# Reshaping the CDR2 and CDR3 contacts of a nanobody against a hemerythrin-like protein

## The starting design and how it sits

The target is a hemerythrin-like domain-containing protein from Pseudoalteromonas. Hemerythrin-like domains are typically helical bundles that hold a metal centre.

Target sequence: MSNLITVYFEADHKRLDSLYLAFKHSFKEGNIKQAKAYFIAYKEGIEKHIVWEESVLFPFFEQQTGMLHGPTRVMTMEHQQVYRLNDAILACLEQQESSAAFELELEELLAGHNHKEENILYPMIDNNSNESQKAKLLLDIASLTNKP

The binder is a nanobody of 125 residues, numbered here sequentially along the chain.

Starting design sequence: DVQLVESGGGLVNPGGSLRLSCAASGRTVSTYSMGWFRQAPGKEREFVVAIYRNGLTFDAVSLEGRFTISRDNAKNTVYLQINSLRPEDTAVYYCASTSGEDDGFLGEEDDYAYWGQGTLVTVSS

Every structure and every effect on binding described below comes from a structure prediction model and its own judgement of the interface; nothing has been measured.

The nanobody is modelled against a patch made of helix residues, among them the target's P71, V74, K116, I120 and M124, and a short loop containing G66, M67, H69 and G70. Two binder loops do most of the work. In CDR2, Y52 rests on M67, P71 and M124, L56 on F61, T65 and M124, and F58 on I120 and M124, while the side chain of N54 hydrogen-bonds to the backbone of T65. In CDR3, F105 covers P71, V74, M75, K116 and I120. The surface is thus largely greasy, with positive charge at its edges from R73 and K116.

Each variant below is compared with the baseline, meaning the best design so far.

## Trial 1: N54D, D103E and F105I

This variant changes one CDR2 residue and two in CDR3. In the baseline, N54 bonds to the backbone of T65, D103 lightly touches M67, H69 and G70, and F105 supplies the broad contact described above. After N54D, D103E and F105I, the binder is predicted to bind more loosely, so the baseline stands. The model gives no reliable placement for the variant, which leaves no new contacts to compare. Isoleucine lacks the aromatic ring of phenylalanine, and this may contribute, but the three mutations are not separated.

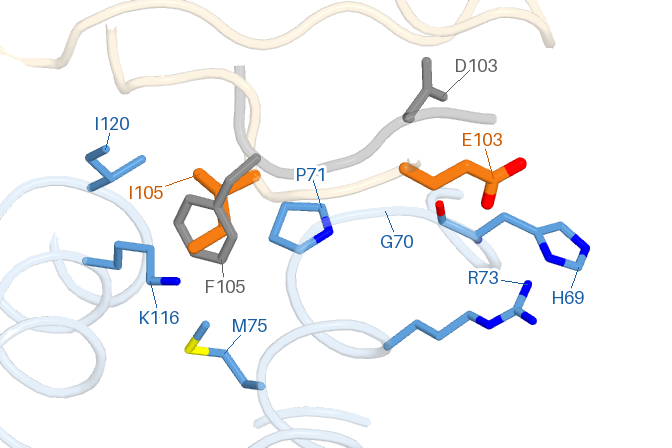
Close-up of D103E and F105I, with the old side chains in gray, the new ones in orange and target residues including H69, P71, M75, K116 and I120 in blue. The close-ups each come from a single predicted structure, whose polar contacts are dashed; the text follows the consensus of the predictions, so the two can differ.

## Trial 2: Y52N and G104N

Y52 in CDR2 lies on M67, P71 and M124 of the target. G104 in CDR3 has no side chain and makes only slight contact with H69, G70, P71 and V74. Regarding the target, the Y52N and G104N variant is predicted to be a worse binder than the baseline, which is kept. Its pose is too uncertain to read contacts from. Asparagine at 52 is smaller and more polar than tyrosine, probably a poorer match for two methionines and a proline, though the change at G104 may matter as well.

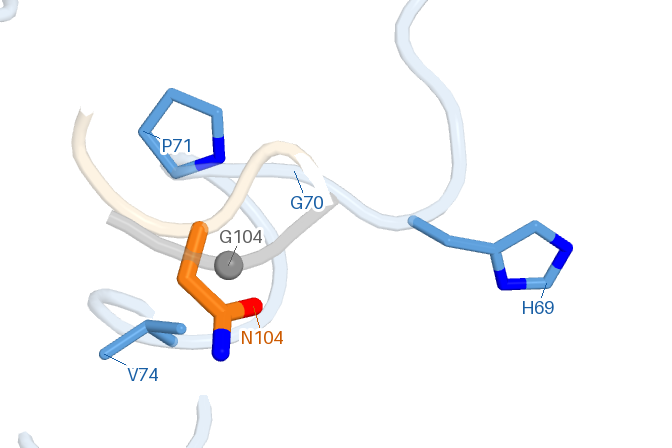
Close-up of G104N beside H69, G70, P71 and V74 of the target.

## Trial 3: Y52W, G104L and F105P

Here the same tyrosine and glycine change again, together with F105, whose ring spans P71, V74, M75, K116 and I120. Swap in Y52W, G104L and F105P, and the binder ends up a weaker one by prediction; the baseline does not move. Once more the variant cannot be placed with confidence. Proline is smaller than phenylalanine and stiffens the backbone, which could disturb CDR3, but the larger residues at 52 and 104 are equally open to suspicion.

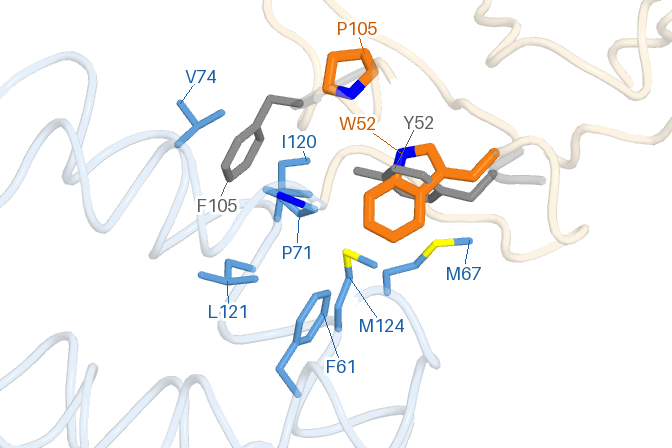
Close-up of Y52W and F105P, with target residues including M67, P71, V74, I120 and M124.

## Trial 4: N54Q, F58N and D111E

N54 holds its hydrogen bond to the backbone of T65, F58 packs against I120 and M124, and D111, in CDR3, has no steady contact with the target. After N54Q, F58N and D111E, the binder is predicted to bind tighter, and all three mutations are carried into the new baseline. Q54 now lies against M67 and the bond to T65 is no longer seen; N58 only grazes I120, and E111 remains without steady contact. Glutamine's longer side chain may help it reach M67. The listed contacts do not show why giving up F58 is tolerated, and the gain belongs to the set.

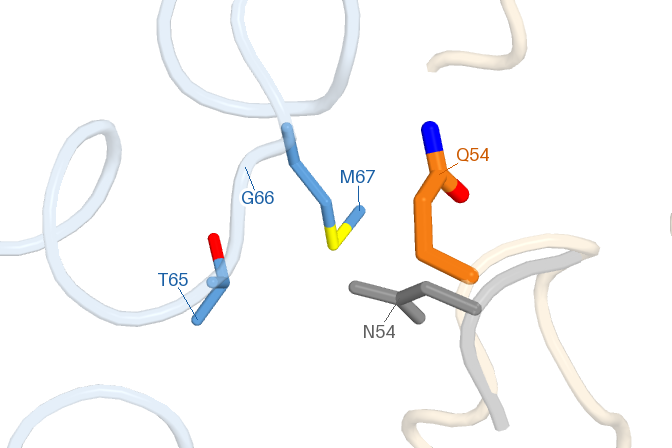
Close-up of N54Q with T65, G66 and M67 of the target.

## Trial 5: Q54V and G104Q

The new Q54 sits on M67, and G104 lightly touches G70, P71 and V74. Regarding the target, the Q54V and G104Q variant is predicted to be a far worse binder than the baseline, so Q54 and G104 both stay. No trustworthy pose emerges. Valine is shorter than glutamine and cannot hydrogen-bond through its side chain, while glutamine at 104 adds bulk where there was none; either could be responsible.

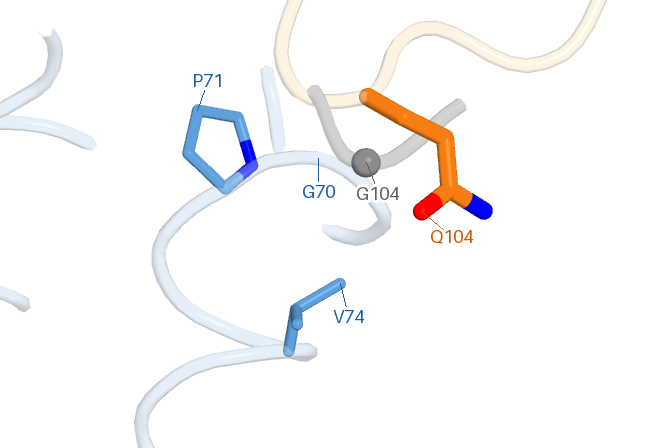
Close-up of G104Q near G70, P71 and V74 of the target.

## Trial 6: Y52T and F105W

Y52 still covers M67, P71 and M124. F105 now reaches L121 in addition to P71, V74, M75, K116 and I120. Swap in Y52T and F105W, and the binder is expected to end up much weaker; neither mutation is kept. The model does not settle on a dependable arrangement. Threonine is far smaller than tyrosine and probably leaves the methionines less well covered, but the bulkier tryptophan may also be at fault.

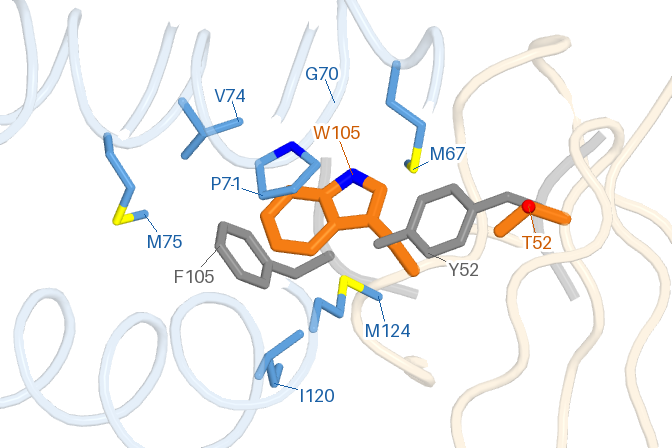
Close-up of Y52T and F105W, with target residues including M67, P71, V74, I120 and M124.

## Trial 7: D103F and E108N

Both mutations fall in CDR3 and both remove a negative charge. D103 brushes H69, G70 and P71, and E108 comes lightly up to K116. After D103F and E108N, the binder is predicted to bind far more loosely, and the baseline remains as it is. The variant's contacts cannot be read, since its pose is unreliable. Losing acidic character near the positively charged K116 is one possible reason; the bulky ring at 103 is another.

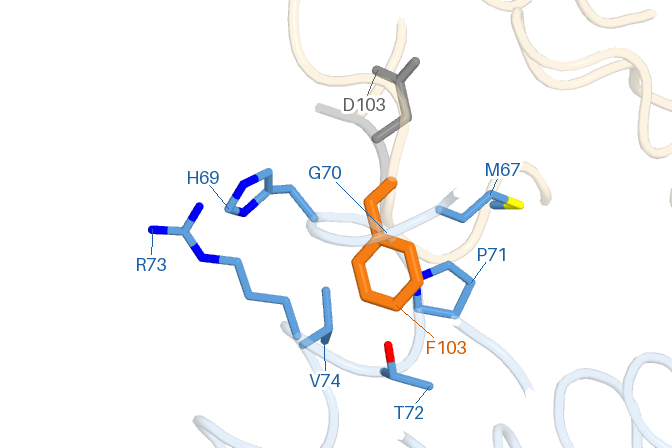
Close-up of D103F, laid onto the earlier design's pose, with target residues including M67, H69, G70, P71 and R73.

## Trial 8: L56Y and F105I

L56 in CDR2 packs against F61, T65, M67 and M124, while F105 keeps its wide contact from P71 to L121. Regarding the target, the L56Y and F105I variant is predicted to be a far worse binder than the baseline, which is retained. There is again no firm pose to inspect. Tyrosine is larger than leucine and may not fit the same space, and isoleucine again takes away the ring at 105; the pair cannot be untangled.

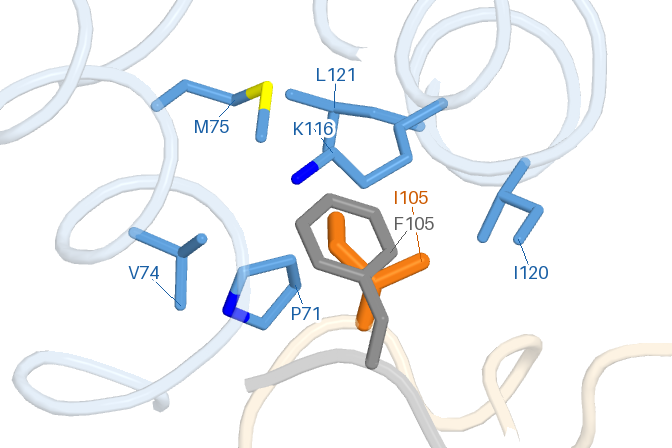
Close-up of F105I with P71, V74, M75, K116, I120 and L121 of the target.

## Trial 9: Y52L, D103Q and F105H

The residues replaced are Y52, on M67, P71 and M124; D103, lightly against H69, G70 and P71; and F105, on its large patch of helix residues. Swap in Y52L, D103Q and F105H, and the binder ends up far weaker in the model's prediction. The baseline carries on unchanged. No contacts can be assigned with confidence. Histidine is more polar than phenylalanine, so it is probably less at home on this mostly greasy patch, though it arrives with two other mutations.

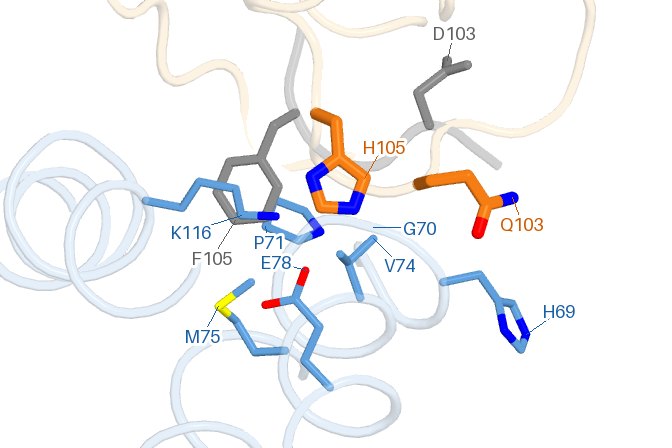
Close-up of D103Q and F105H, laid onto the earlier design's pose, with target residues including H69, P71, V74, M75 and K116.

## Trial 10: L56I and D103A

L56 touches F61, T65, M67 and M124, and D103 makes only light contact with H69, G70 and P71. After L56I and D103A, the binder is again predicted to bind tighter, and both mutations join the baseline. I56 keeps T65, M67 and M124 but gives up F61. A103 forms a hydrogen bond between its backbone and that of H69, and Q54 gains contact with G66, including a hydrogen bond from its side chain to the G66 backbone. Isoleucine is as greasy as leucine, which probably explains why most of the packing survives. The two mutations share the gain.

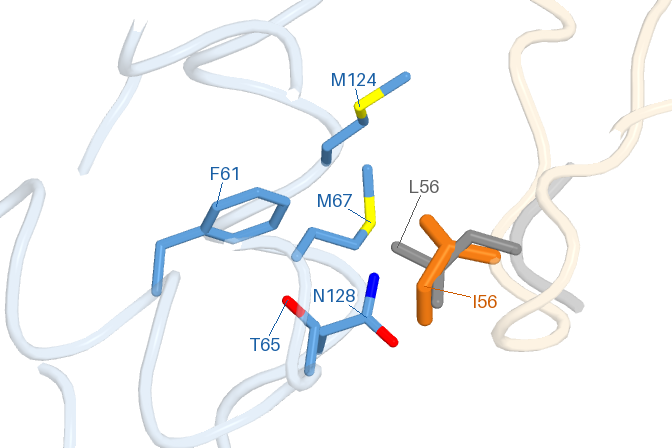
Close-up of L56I with target residues including F61, T65, M67 and M124.

## Trial 11: T57I, A103D and G107T

T57 lightly touches M124, A103 holds the backbone bond to H69, and G107 has no steady contact. The A103D mutation restores the residue found in the starting design. Regarding the target, the T57I, A103D and G107T variant is predicted to be a better binder than the baseline, and it becomes the new one. I57 still only skims M124, D103 keeps the backbone bond to H69, and T107 lightly meets I120. Q54 loses its contacts with G66. These small changes do not clearly account for the gain, and no single mutation can claim it.

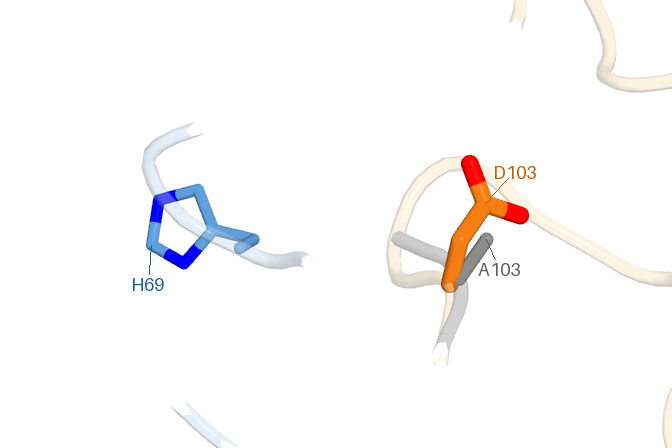
Close-up of A103D beside H69 of the target.

## Trial 12: I56T, D103E and F105Y

I56 packs on T65, M67 and M124, D103 bonds through its backbone to H69, and F105 spans P71, V74, M75, K116, I120 and L121. Swap in I56T, D103E and F105Y, and the binder is predicted to end up far weaker, leaving the baseline in place. T56 retains only M67, and E103 just grazes H69 and R73. Y105 touches everything F105 did. G104 gains a backbone bond to H69, but N58 loses M124 and D102 loses its salt bridge with R73. Threonine is more polar than isoleucine, a likely part of the loss.

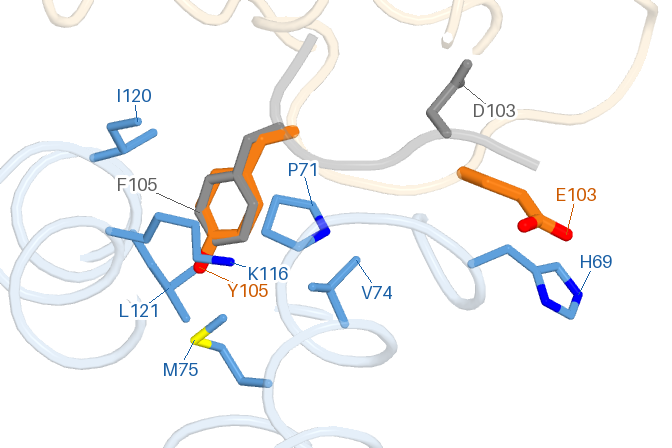
Close-up of D103E and F105Y, with target residues including H69, P71, V74, K116 and I120.

## Trial 13: Y52A, D103E and T107E

Y52 covers M67, P71 and M124, D103 has its backbone bond to H69, and T107 lightly touches I120. After Y52A, D103E and T107E, the binder is predicted to bind far more loosely, and none of the three is adopted. The whole pose shifts. A52 has no steady contact, and E103 only skims M67, G70 and P71. E107 does form a salt bridge with K116, as opposite charges can, yet Q54 and I56 both lose M67. Alanine is probably too small to replace the tyrosine, and the new charge pair does not make up for the overall loss.

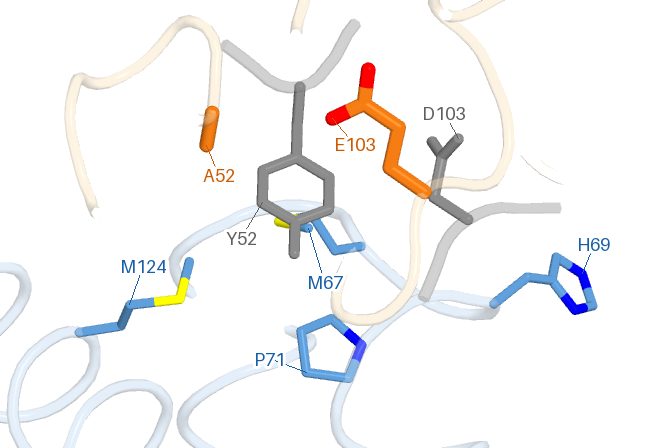
Close-up of Y52A and D103E with M67, H69, P71 and M124 of the target.

## Trial 14: D102G and G104Q

D102 rests on H69 and makes a salt bridge with R73; G104 lightly touches G70, P71 and V74. Regarding the target, the D102G and G104Q variant is predicted to be a much worse binder than the baseline, which holds. G102 merely brushes H69, while Q104 packs on V74. Elsewhere, Y52 loses P71, N58 loses M124 and D103 loses its backbone bond to H69. Glycine has no charge to pair with R73, which likely costs something, though Q104 could be behind part of the disruption.

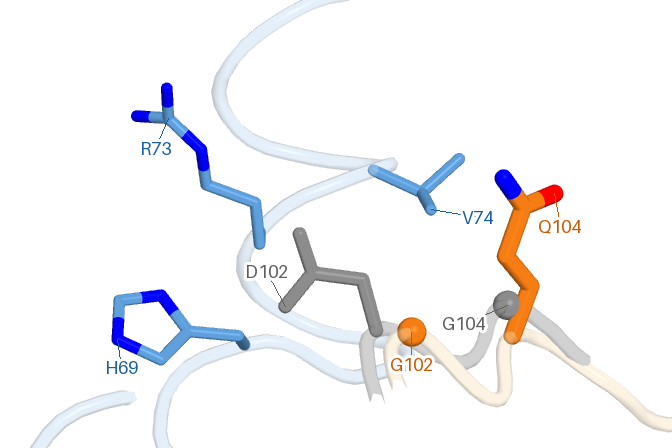
Close-up of D102G and G104Q with H69, R73 and V74 of the target.

## Trial 15: Y52F, G104F and F105G

Y52F removes only a hydroxyl from the residue on M67, P71 and M124. G104F and F105G, meanwhile, move the ring in CDR3 one position along, away from the residue that contacts P71, V74, M75, K116, I120 and L121. Swap in all three, and the binder ends up far weaker by prediction; the baseline keeps its residues. The resulting pose is not dependable. A ring at 104 probably cannot stand in for one at 105, but the role of the Y52 hydroxyl stays unresolved.

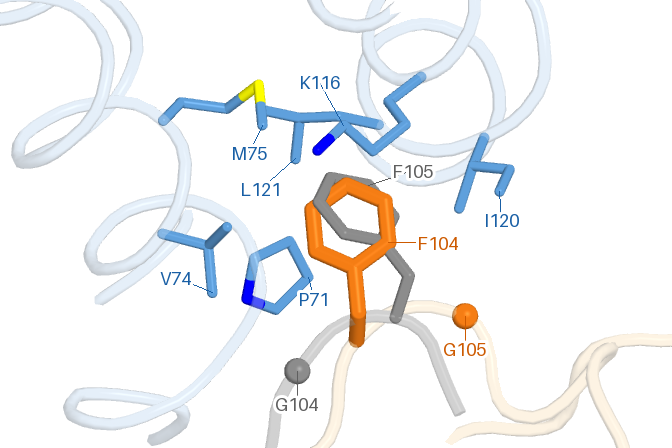
Close-up of G104F and F105G, with target residues including P71, V74, M75, K116 and I120.

## Trial 16: I57P and F105W

I57 lightly touches M124, and F105 keeps its full set of helix contacts. After I57P and F105W, the binder is predicted to bind far more loosely, so I57 and F105 remain. P57 still skims M124, and W105 reaches the same six target residues as F105. The one listed loss is that of A60, a framework residue, from I120. The contacts therefore explain little of so large a drop. Proline's stiffness or tryptophan's extra size may be involved.

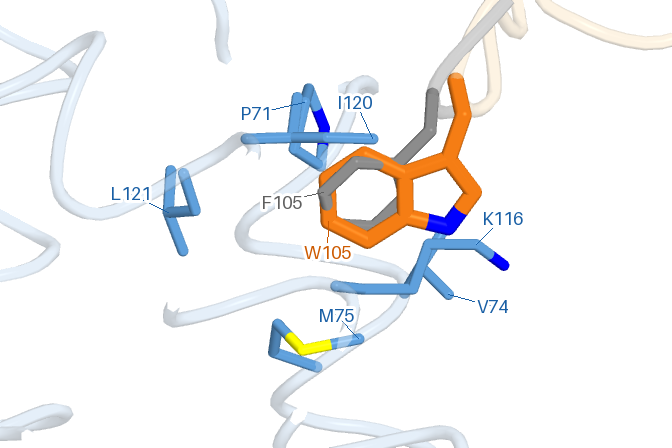
Close-up of F105W with P71, V74, M75, K116, I120 and L121 of the target.

## Trial 17: D102L and F105T

D102 provides the contact with H69 and the salt bridge to R73, and F105 the broad packing across the helices. Regarding the target, the D102L and F105T variant is predicted to be a far worse binder than the baseline, which is unaltered. L102 packs on H69, R73 and V74 but cannot form a salt bridge. T105 keeps only K116 and I120. The pose shifts, I56 and N58 lose M124, and A60 loses I120. Threonine is probably too small to cover the patch that phenylalanine fills.

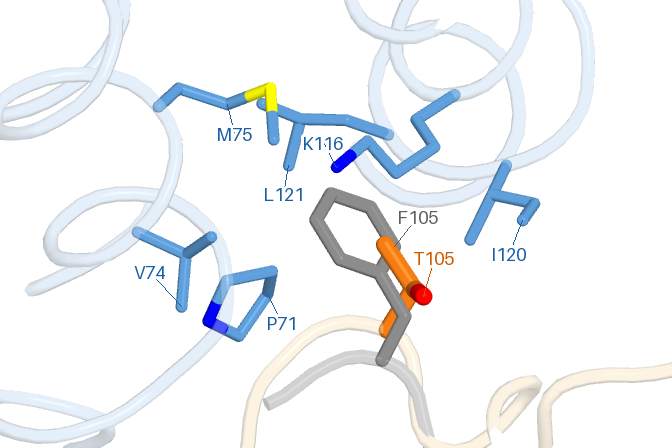
Close-up of F105T with P71, V74, M75, K116, I120 and L121 of the target.

## Trial 18: N58P and D103F

N58 packs on M124, and D103 keeps its backbone bond to H69. Swap in N58P and D103F, and the binder is expected to end up weaker, so the baseline stays. P58 still packs on M124 and F103 now lies on H69 and G70, but the backbone bond to H69 disappears. I56 loses M124, A60 loses I120, and D102 loses its salt bridge with R73. The bulky ring at 103 may disturb its neighbours, though N58P could do so too.

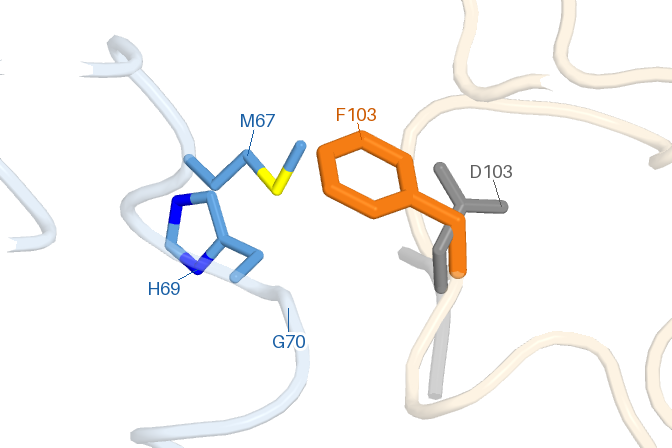
Close-up of D103F with M67, H69 and G70 of the target.

## The best design

The best design overall is the variant from trial 11. It differs from the starting design by N54Q, L56I, T57I, F58N, G107T and D111E, and is predicted to bind far better, with moderate confidence in its interface.

Best design sequence: DVQLVESGGGLVNPGGSLRLSCAASGRTVSTYSMGWFRQAPGKEREFVVAIYRQGIINDAVSLEGRFTISRDNAKNTVYLQINSLRPEDTAVYYCASTSGEDDGFLTEEDEYAYWGQGTLVTVSS

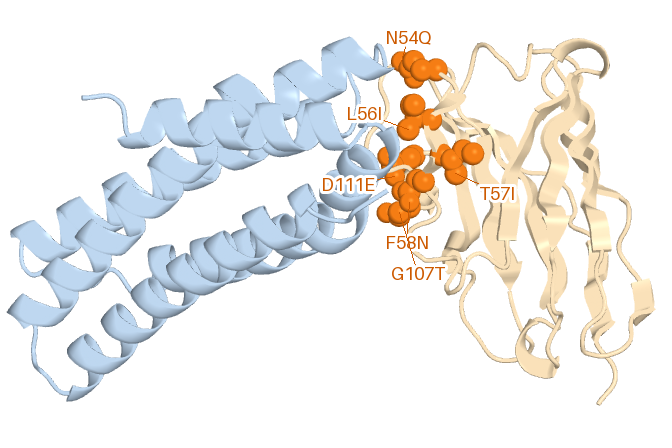
The whole final complex, with the target in pale blue, the binder in pale orange and the side chains that differ from the start as orange spheres.

## What this target wants from a binder

The predictions favor a large aromatic residue at the centre of CDR3. F105 covers P71, V74, M75, K116, I120 and L121, and every variant that replaces it is predicted to be worse. Size and aromaticity are not the whole story, since tyrosine and tryptophan can keep the same contacts and still sit in poor variants. Y52 plays a similar part over M67, P71 and M124: no replacement tried, large or small, appears in an improved variant. Because all these mutations came in company, the exact cost of each is unknown.

Around these two residues, the predictions favor a medium-sized greasy side chain at 56, where isoleucine does well and tyrosine and threonine appear only in weaker variants. At 54, glutamine belongs to an improved set and can reach M67; aspartate and valine do not share that success. Asparagine at 58 and isoleucine at 57 also arrive with gains, whereas proline at either position comes with a loss.

Near R73, an acidic residue at 102 looks valuable: glycine and leucine both forfeit its salt bridge, in variants predicted to be far worse. Position 103 accepts aspartate or alanine, both able to hold the backbone bond to H69, while glutamate, glutamine and phenylalanine occur only in weaker variants. Position 104 is best left as glycine, as every side chain tried there accompanies a predicted loss.

What the predictions advise against, then, is bulk at 104, proline in CDR2, and trading the central rings for small or polar residues. A new contact is also no guarantee: E107 gains a salt bridge with K116 in a variant that is predicted to bind far worse overall.